Side-chain requirements of a minibinder against an aminotransferase domain

A protein surface that mixes nonpolar side chains, exposed backbone and charged groups poses a problem of matching, because a binder must cover the nonpolar parts while replacing the water it strips from the polar ones. The site examined here, on an aminotransferase class I/class II large domain-containing protein, was such a surface. All structures and outcomes below came from structural modelling, and are plausible predictions that no experiment has checked.

Target sequence: MVPLPVQNAMVAALSDESHVQQQSARYQNRRSILMPALTKSGFTIKHSEAGLYIWCTRNEDCWQSVDWFAALGVLVTPGSFYGDPSFIRIALTARDEQIKSVAERISA

Starting minibinder, 65 residues: MSESELLRRYLKKVVPAVLRFRRSGSEEDEPIFLDFPDAFLGSDPENDEESFIRIVEEMAKRELQ

The two are predicted to dock like this:
């Protein structure tokens, strides 16, 4: 099963492979830190889209999920912005140290 | 629900959380914006995220006064 980011990176490789590889590696590392913590907290991953976003749900209203994250000082995007009120969106654009802190906070 | 209503609901949750965690005084307890609504997206995602964080932090400071 080939992830969509891998397919797109193969198409773009002819233009700037070094920069694309460095960015992809950062996002893959952050994803590998966050996804286990999300799963342990009860979230099911719907999509881990090309590069930047994770879509996940805990089978509850997304605003309940937002409240749960906010109680830990973590701010996420409710899926209601995109017509999916049981999901949240999470970006991988935060700094590595912040990603590790989030994983620690939600794993406790 | 309109985008305005979604943003208002979002901000009602976000601003108190920012205030609470900034009051801790610890950098390890800083609020972390793991994502933000597309309503703040412009032409440069890195600038959009920084601008959104700055707006929420300014709103949080005003709530303290």
């Amino acid at each position: 099963m080939v992830p969509l980011p891998v397919q797109n990176a193969m198409v773009a490789a002819l233009s700037d492979e070094s920069h694309v590889q460095q960015q992809s590696a950062r996002y893959q590392n952050r994803r590998s830190i966050l996804m286990p913590a999300l799963t342990k907290s009860g979230f099911t991953i719907k999509h881990s889209e090309a590069g930047l976003y994770i879509w996940c749900t805990r089978n509850e209203d997304c605003w309940q999920s937002v409240d749960w994250f906010a109680a830990l000082g973590v701010l996420v995007t409710p899926g209601s912005f995109y017509g999916d009120p049981s999901f949240i969106r999470i970006a991988l654009t935060a700094r590595d140290e912040q990603i590790k802190s989030v994983a620690e906070r939600i794993s406790a | 629900m309109s985008e305005s209503e979604l943003l208002r609901r979002y901000l009602k949750k976000v601003v108190p959380a920012v205030l609470r965690f900034r009051r801790s005084g610890s950098e390890e307890d800083e609020p972390i914006f793991l994502d933000f609504p597309d309503a703040f997206l412009g032409s440069d995602p890195e600038n959009d995220e920084e601008s959104f964080i700055r707006i929420v932090e300014e709103m949080a400071k005003r709530e303290l006064q």

The binder laid its first helix across target Trp63, Ala70, Leu75 and Phe81, while the following loop ran along the target backbone from Gly73 to Thr77. Each mutant was made from, and compared with, the best design so far, termed the reference. Substitutions always refer to the binder.

Tyr10Phe/Ala17Met altered the first helix, where Tyr10 rested against target Trp63, Pro78 and Phe81, and Ala17 against Ala70. The pair was predicted to be beneficial and became the reference. Phe10 kept its neighbours and added target Leu75, while Met17 extended to Gly73 and Val74, although binder Leu34 lost a backbone hydrogen bond to target Ala91. Broader nonpolar coverage probably helped, but the two contributions could not be separated here.

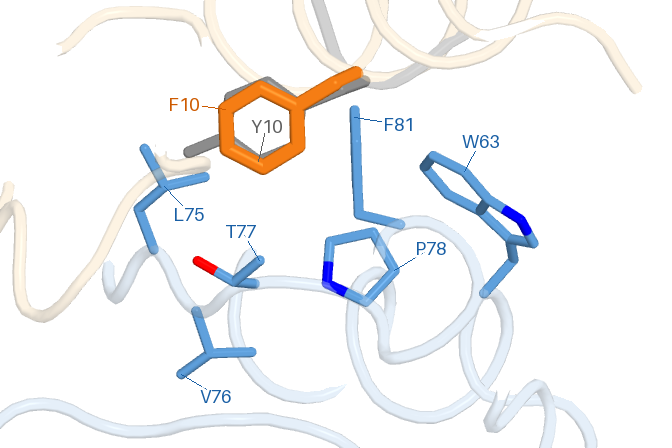
Tyr10Phe near target Trp63, Leu75, Pro78 and Phe81, with the old side chain gray, the new one orange and target residues blue. In every panel, a dashed line is a polar contact in that particular model; a bond that most other predictions lack is treated as absent in the text.

Leu34Phe changed a loop residue that sat among target Val74, Ile90 and Val102 and paired its backbone with Leu75. The calculation strongly disfavored it. The ring retained those interactions and also reached Ala94, Ile99 and the target's own Leu34. The extra contacts may have reflected crowding in a pocket better suited to leucine.

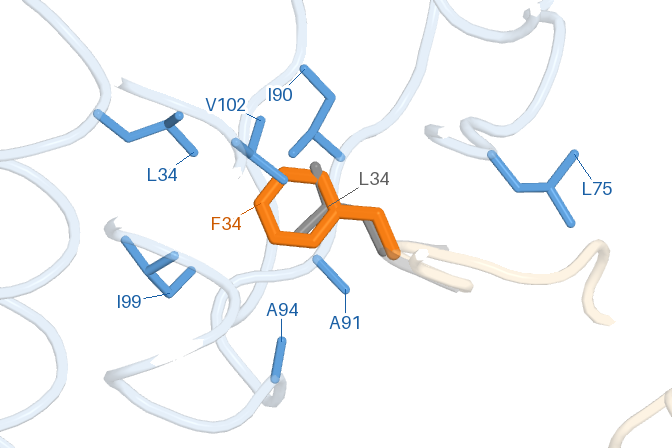
Leu34Phe among target Leu34, Ile90, Ala94, Ile99 and Val102.

Met17Leu replaced the helical methionine lying across target Ala70, Gly73 and Val74. This mutant ranked lower. Leucine touched target Ala70 and Leu75 but missed Gly73 and Val74, and binder Phe21 lost target Ala71 and Leu72. The longer, unbranched methionine apparently followed this surface better.

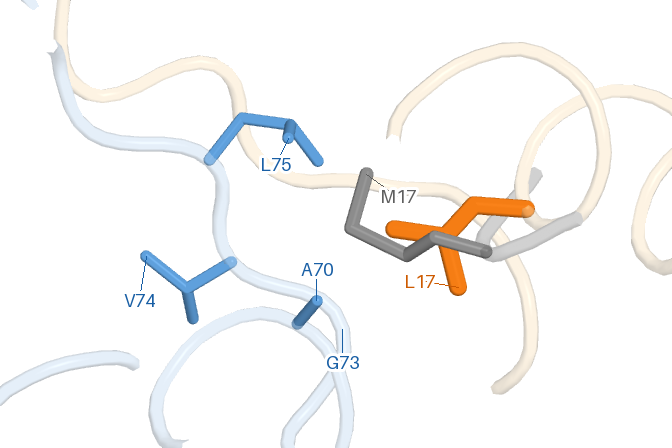
Met17Leu beside target Ala70, Gly73, Val74 and Leu75.

Ile32Asn/Asp38Phe involved two loop residues. Ile32 formed backbone hydrogen bonds with target Gly73 and Leu75 and leaned on Gln98, Val102 and Arg105, while Asp38 hydrogen-bonded to target Tyr82 and formed a salt bridge with Arg89. The result was a large predicted loss. The binder shifted, leaving Asn32 without a stable partner and Phe38 only grazing target Gly73, Gln98 and Arg105. Removing either the nonpolar anchor or the charge pair could have been responsible.

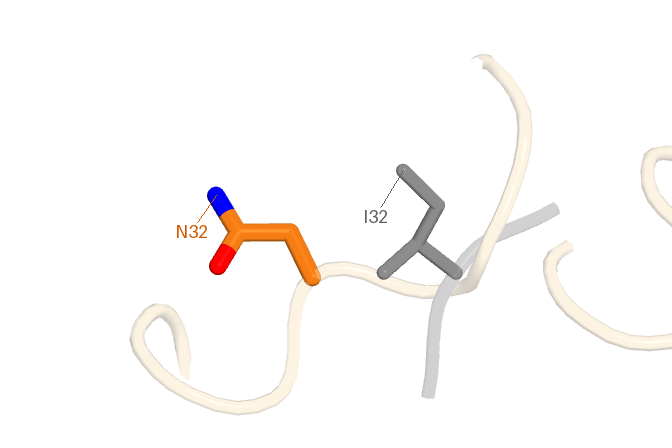
Ile32Asn, with the old binder superimposed on the new pose and no target residue near enough to draw.

In Glu30Trp/Ile32Leu, the same isoleucine was replaced along with loop residue Glu30, whose backbone hydrogen-bonded to target Arg105. The combination was predicted to be highly damaging. Both positions nevertheless kept their interactions, and Leu32 added target Ser101. Binder Lys13 and Phe21 lost target Val66 and Ala71, respectively, but these modest changes did not explain the size of the effect.

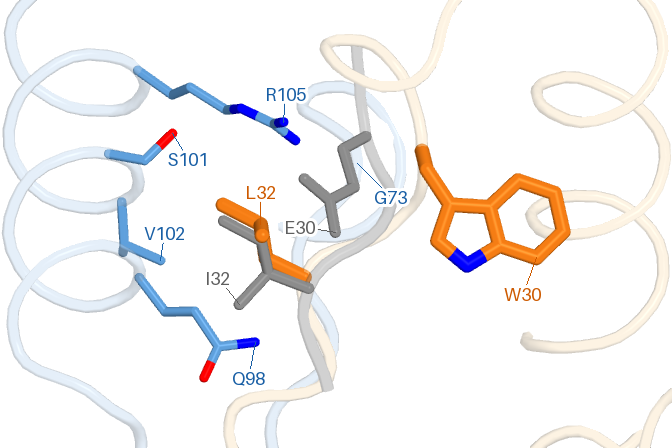
Glu30Trp/Ile32Leu with target Gly73, Gln98, Ser101, Val102 and Arg105.

Phe10Ser/Asp35Gln spanned helix and loop. Phe10 contacted target Trp63, Leu75, Pro78 and Phe81. Asp35 paired its backbone with target Leu75, hydrogen-bonded to Thr77, formed a salt bridge with Arg89 and lay against Ile90 and Ala91. The mutant ranked far lower. It could not be placed reliably on the target, so no new contacts could be assigned. Loss of the ring, the charge or both was a plausible cause.

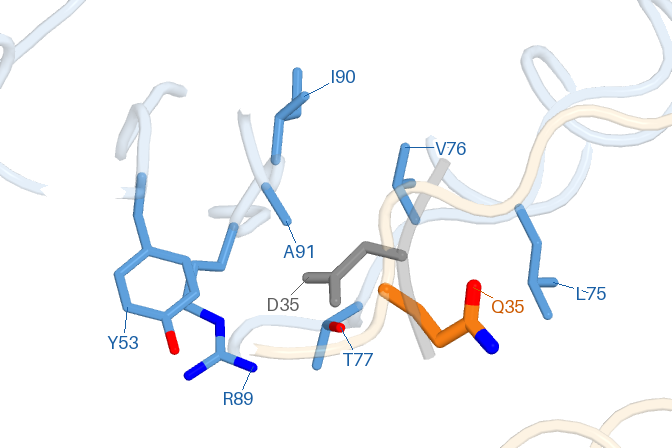
Asp35Gln with target Tyr53, Leu75, Thr77, Arg89 and Ala91.

Leu34Tyr put a phenol in place of the loop leucine held by target Val74, Ile90 and Val102. It was predicted to be strongly deleterious. Tyrosine additionally reached target Leu34, Ala91, Ala94 and Ile99, while binder Phe21 came away from target Ala71, Leu72 and Gly73. Since phenylalanine had fared similarly, the bulk of the ring was a likelier cause than the hydroxyl.

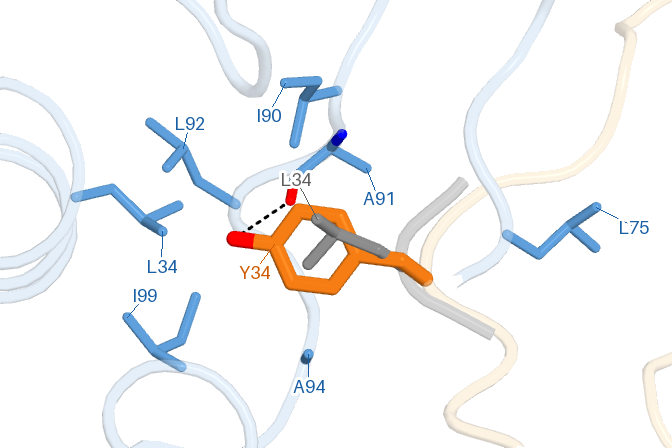
Leu34Tyr among target Leu34, Ile90, Ala91, Ala94 and Ile99.

Glu28Lys reversed the charge of a loop residue whose backbone hydrogen-bonded to target Arg105. The substitution was predicted to be neutral and was not carried forward. Lysine made the same bond, which presumably depended little on the side chain.

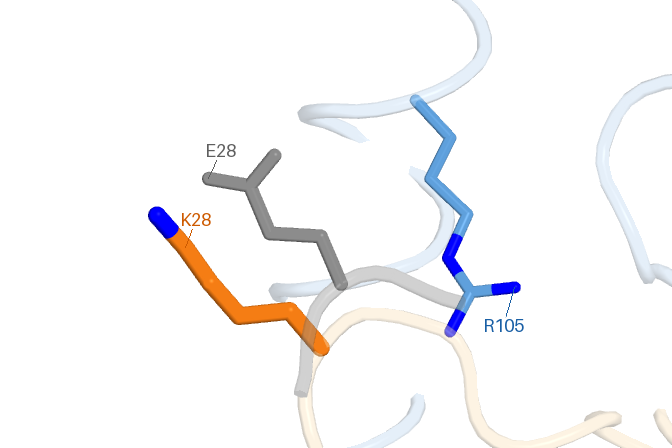
Glu28Lys beside target Arg105.

Leu7Val/Pro37Lys affected two neighbours of target Phe81, the helical Leu7 and the loop residue Pro37, which also touched target Thr77. A large loss was predicted. The binder moved, and although Val7 still met Phe81, Lys37 merely brushed target Thr93 and Arg95, and binder Lys13 lost target Trp63, Val66 and Asp67. Proline may have held the loop in shape, but its role was not isolated.

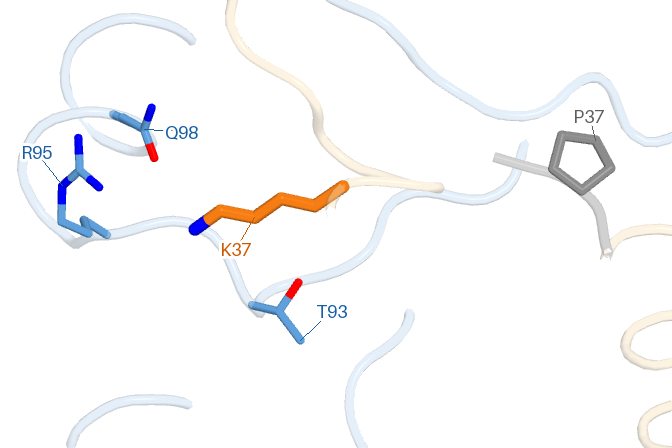
Pro37Lys near target Thr93, Arg95 and Gln98, with the old binder superimposed on the new pose.

Arg20Phe/Ile32Val replaced a helical arginine in marginal contact with target Ala71, and the loop isoleucine resting on target Gln98, Val102 and Arg105. The pair was predicted to be tolerated, without advantage, and the reference stood. Phe20 found no lasting partner. Val32 lost Arg105 but kept the other contacts and its backbone bonds, suggesting that a smaller β-branched residue could serve here.

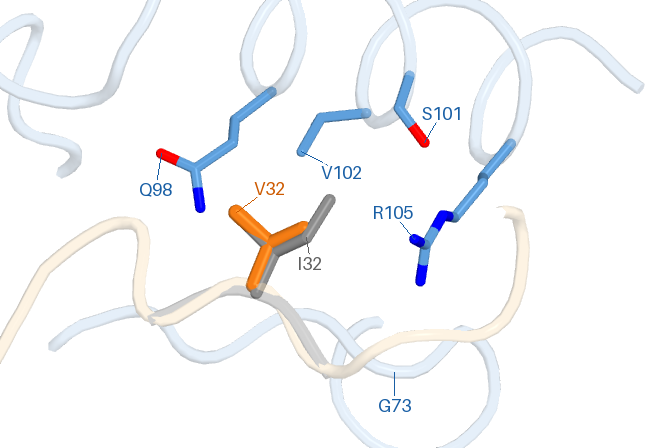
Ile32Val with target Gly73, Gln98, Val102 and Arg105.

Val14Ala/Phe36Ile reduced two side chains. Helical Val14 touched target Leu75, and Phe36 in the loop hydrogen-bonded through its backbone to target Thr77 and Arg89. The calculation strongly favored this mutant, which became the reference. Ala14 still touched Leu75, and Ile36 kept only the bond to Arg89. Binder Arg20, Leu34 and Ala39 gained contacts with target Ala71, Val76 and Phe81, respectively, while binder Phe10 and Phe21 lost some of theirs. Less bulk may have let helix and loop settle differently, though neither substitution could be credited alone.

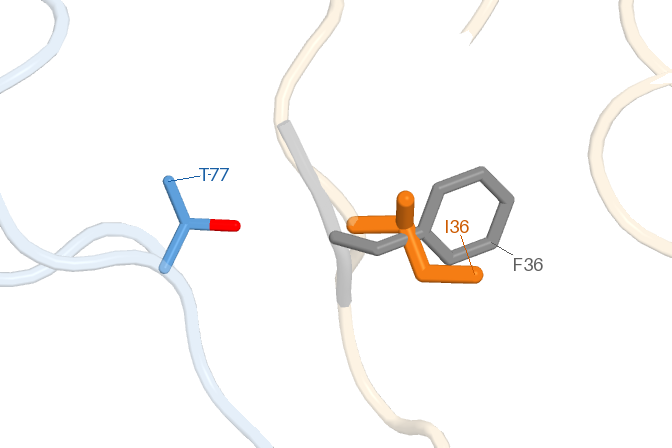
Phe36Ile beside target Thr77.

Leu6Val/Asp35Val shortened a helical leucine lying on target Trp63, Ser80 and Phe81, and removed the loop carboxylate that engaged target Thr77 and Arg89. This was predicted to be severely damaging. Val6 lost Ser80. Val35 touched only target Leu75 and Val76, without the salt bridge, hydrogen bond or backbone pairing. That polar loss seemed the likelier cause, although Leu6Val could have contributed.

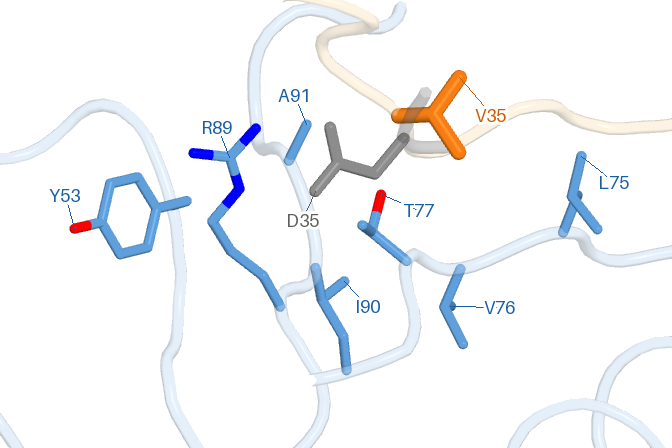
Asp35Val with target Leu75, Val76, Thr77 and Arg89.

Glu49Arg reversed a charge on the second helix, at a position with no persistent target contact. It gave a predicted gain and was carried into the reference. Arg49 likewise made no lasting contact, but binder Asp29 acquired a salt bridge with target Arg105, while binder Leu6 and Phe52 lost target Trp63 and Leu75, respectively. The benefit was presumably indirect, by a route the contacts did not reveal.

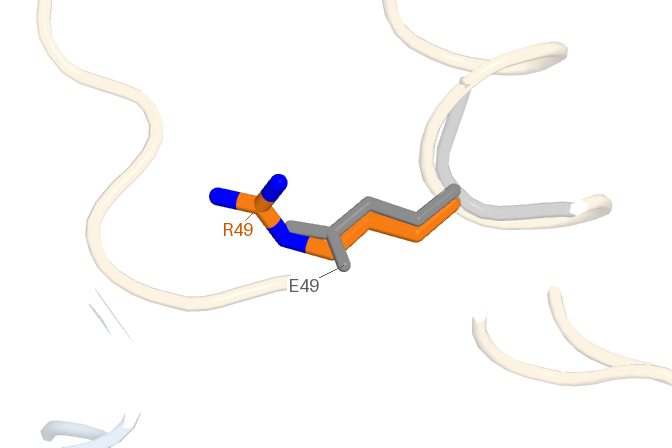
Glu49Arg, with no target residue near enough to draw.

Pro31His changed a loop proline that only skimmed target Gly73. The mutant was disfavored by the calculation. Histidine made the same faint contact, but the bridge from binder Asp29 to target Arg105 disappeared. Proline may have mattered by restraining the loop backbone.

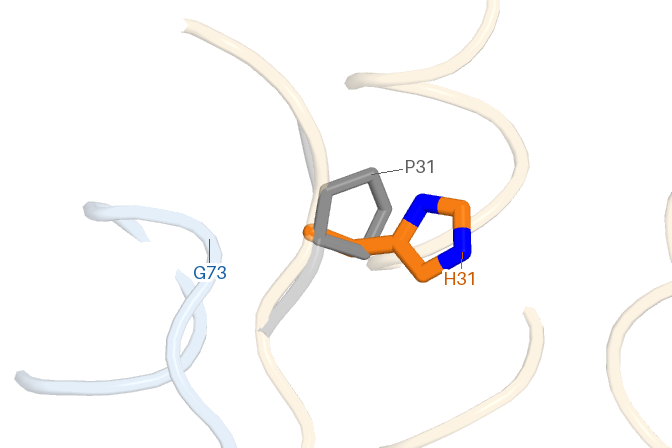
Pro31His beside target Gly73.

Asp35Ala truncated the loop aspartate bonded to target Thr77 and Arg89. It ranked far below the reference. Alanine kept the backbone pairing with target Leu75 and touched Val76 and Thr77, but the side-chain hydrogen bond and salt bridge were gone, as was the bridge made by binder Asp29. Because the backbone pairing survived, the result pointed to the carboxylate itself.

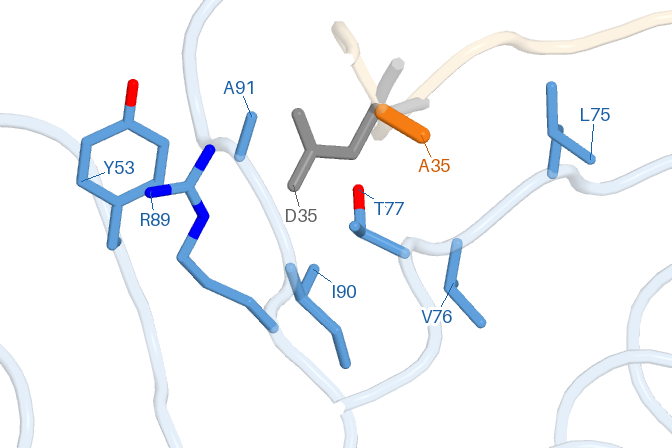
Asp35Ala with target Leu75, Val76, Thr77 and Arg89.

Asp35Leu exchanged that same partner of target Thr77 and Arg89 for a nonpolar residue of similar shape. The predicted loss was large. Leucine touched only target Leu75 and Val76 and lacked even the backbone pairing, and binder Asp29 again lost its bridge. Nonpolar bulk apparently could not replace the charge and hydrogen bonding of aspartate.

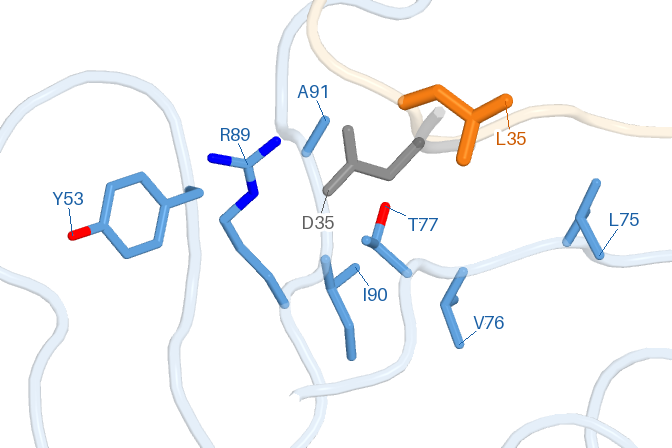
Asp35Leu with target Leu75, Val76, Thr77 and Arg89.

The best design overall carried Tyr10Phe/Val14Ala/Ala17Met/Phe36Ile/Glu49Arg. It ranked far higher than the starting binder, and its interface was predicted with confidence.

Final sequence: MSESELLRRFLKKAVPMVLRFRRSGSEEDEPIFLDIPDAFLGSDPENDRESFIRIVEEMAKRELQ

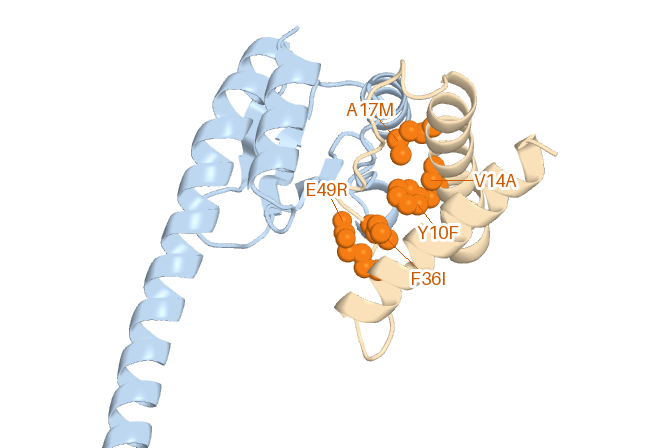
The whole final complex, with the target pale blue, the binder pale orange and side chains differing from the start as orange spheres.

Taken together, the predictions favored a binder loop that paired with the target backbone at Gly73 and Leu75 and presented closely fitted side chains. The clearest preferences were aspartate at binder position 35, facing target Thr77 and Arg89, and leucine at 34, among target Val74, Ile90 and Val102. Position 32 accepted isoleucine or valine against target Val102. Binder Asp29 and Asp38 supplied further salt bridges to the target arginines, although neither was tested alone.

On the first helix, the calculation favored methionine at 17 and, as part of a pair, phenylalanine at 10, with Lys13 retained opposite target Asp67. It also favored the smaller Ala14 and Ile36 together, and arginine at 49, away from the interface. The changes to avoid, on these predictions, were uncharged residues at 35, aromatic rings at 34, leucine at 17 and histidine in place of Pro31. Ile32Asn, Ile32Leu, Pro37Lys and Asp38Phe also warranted caution, though each was disfavored only in company with another substitution.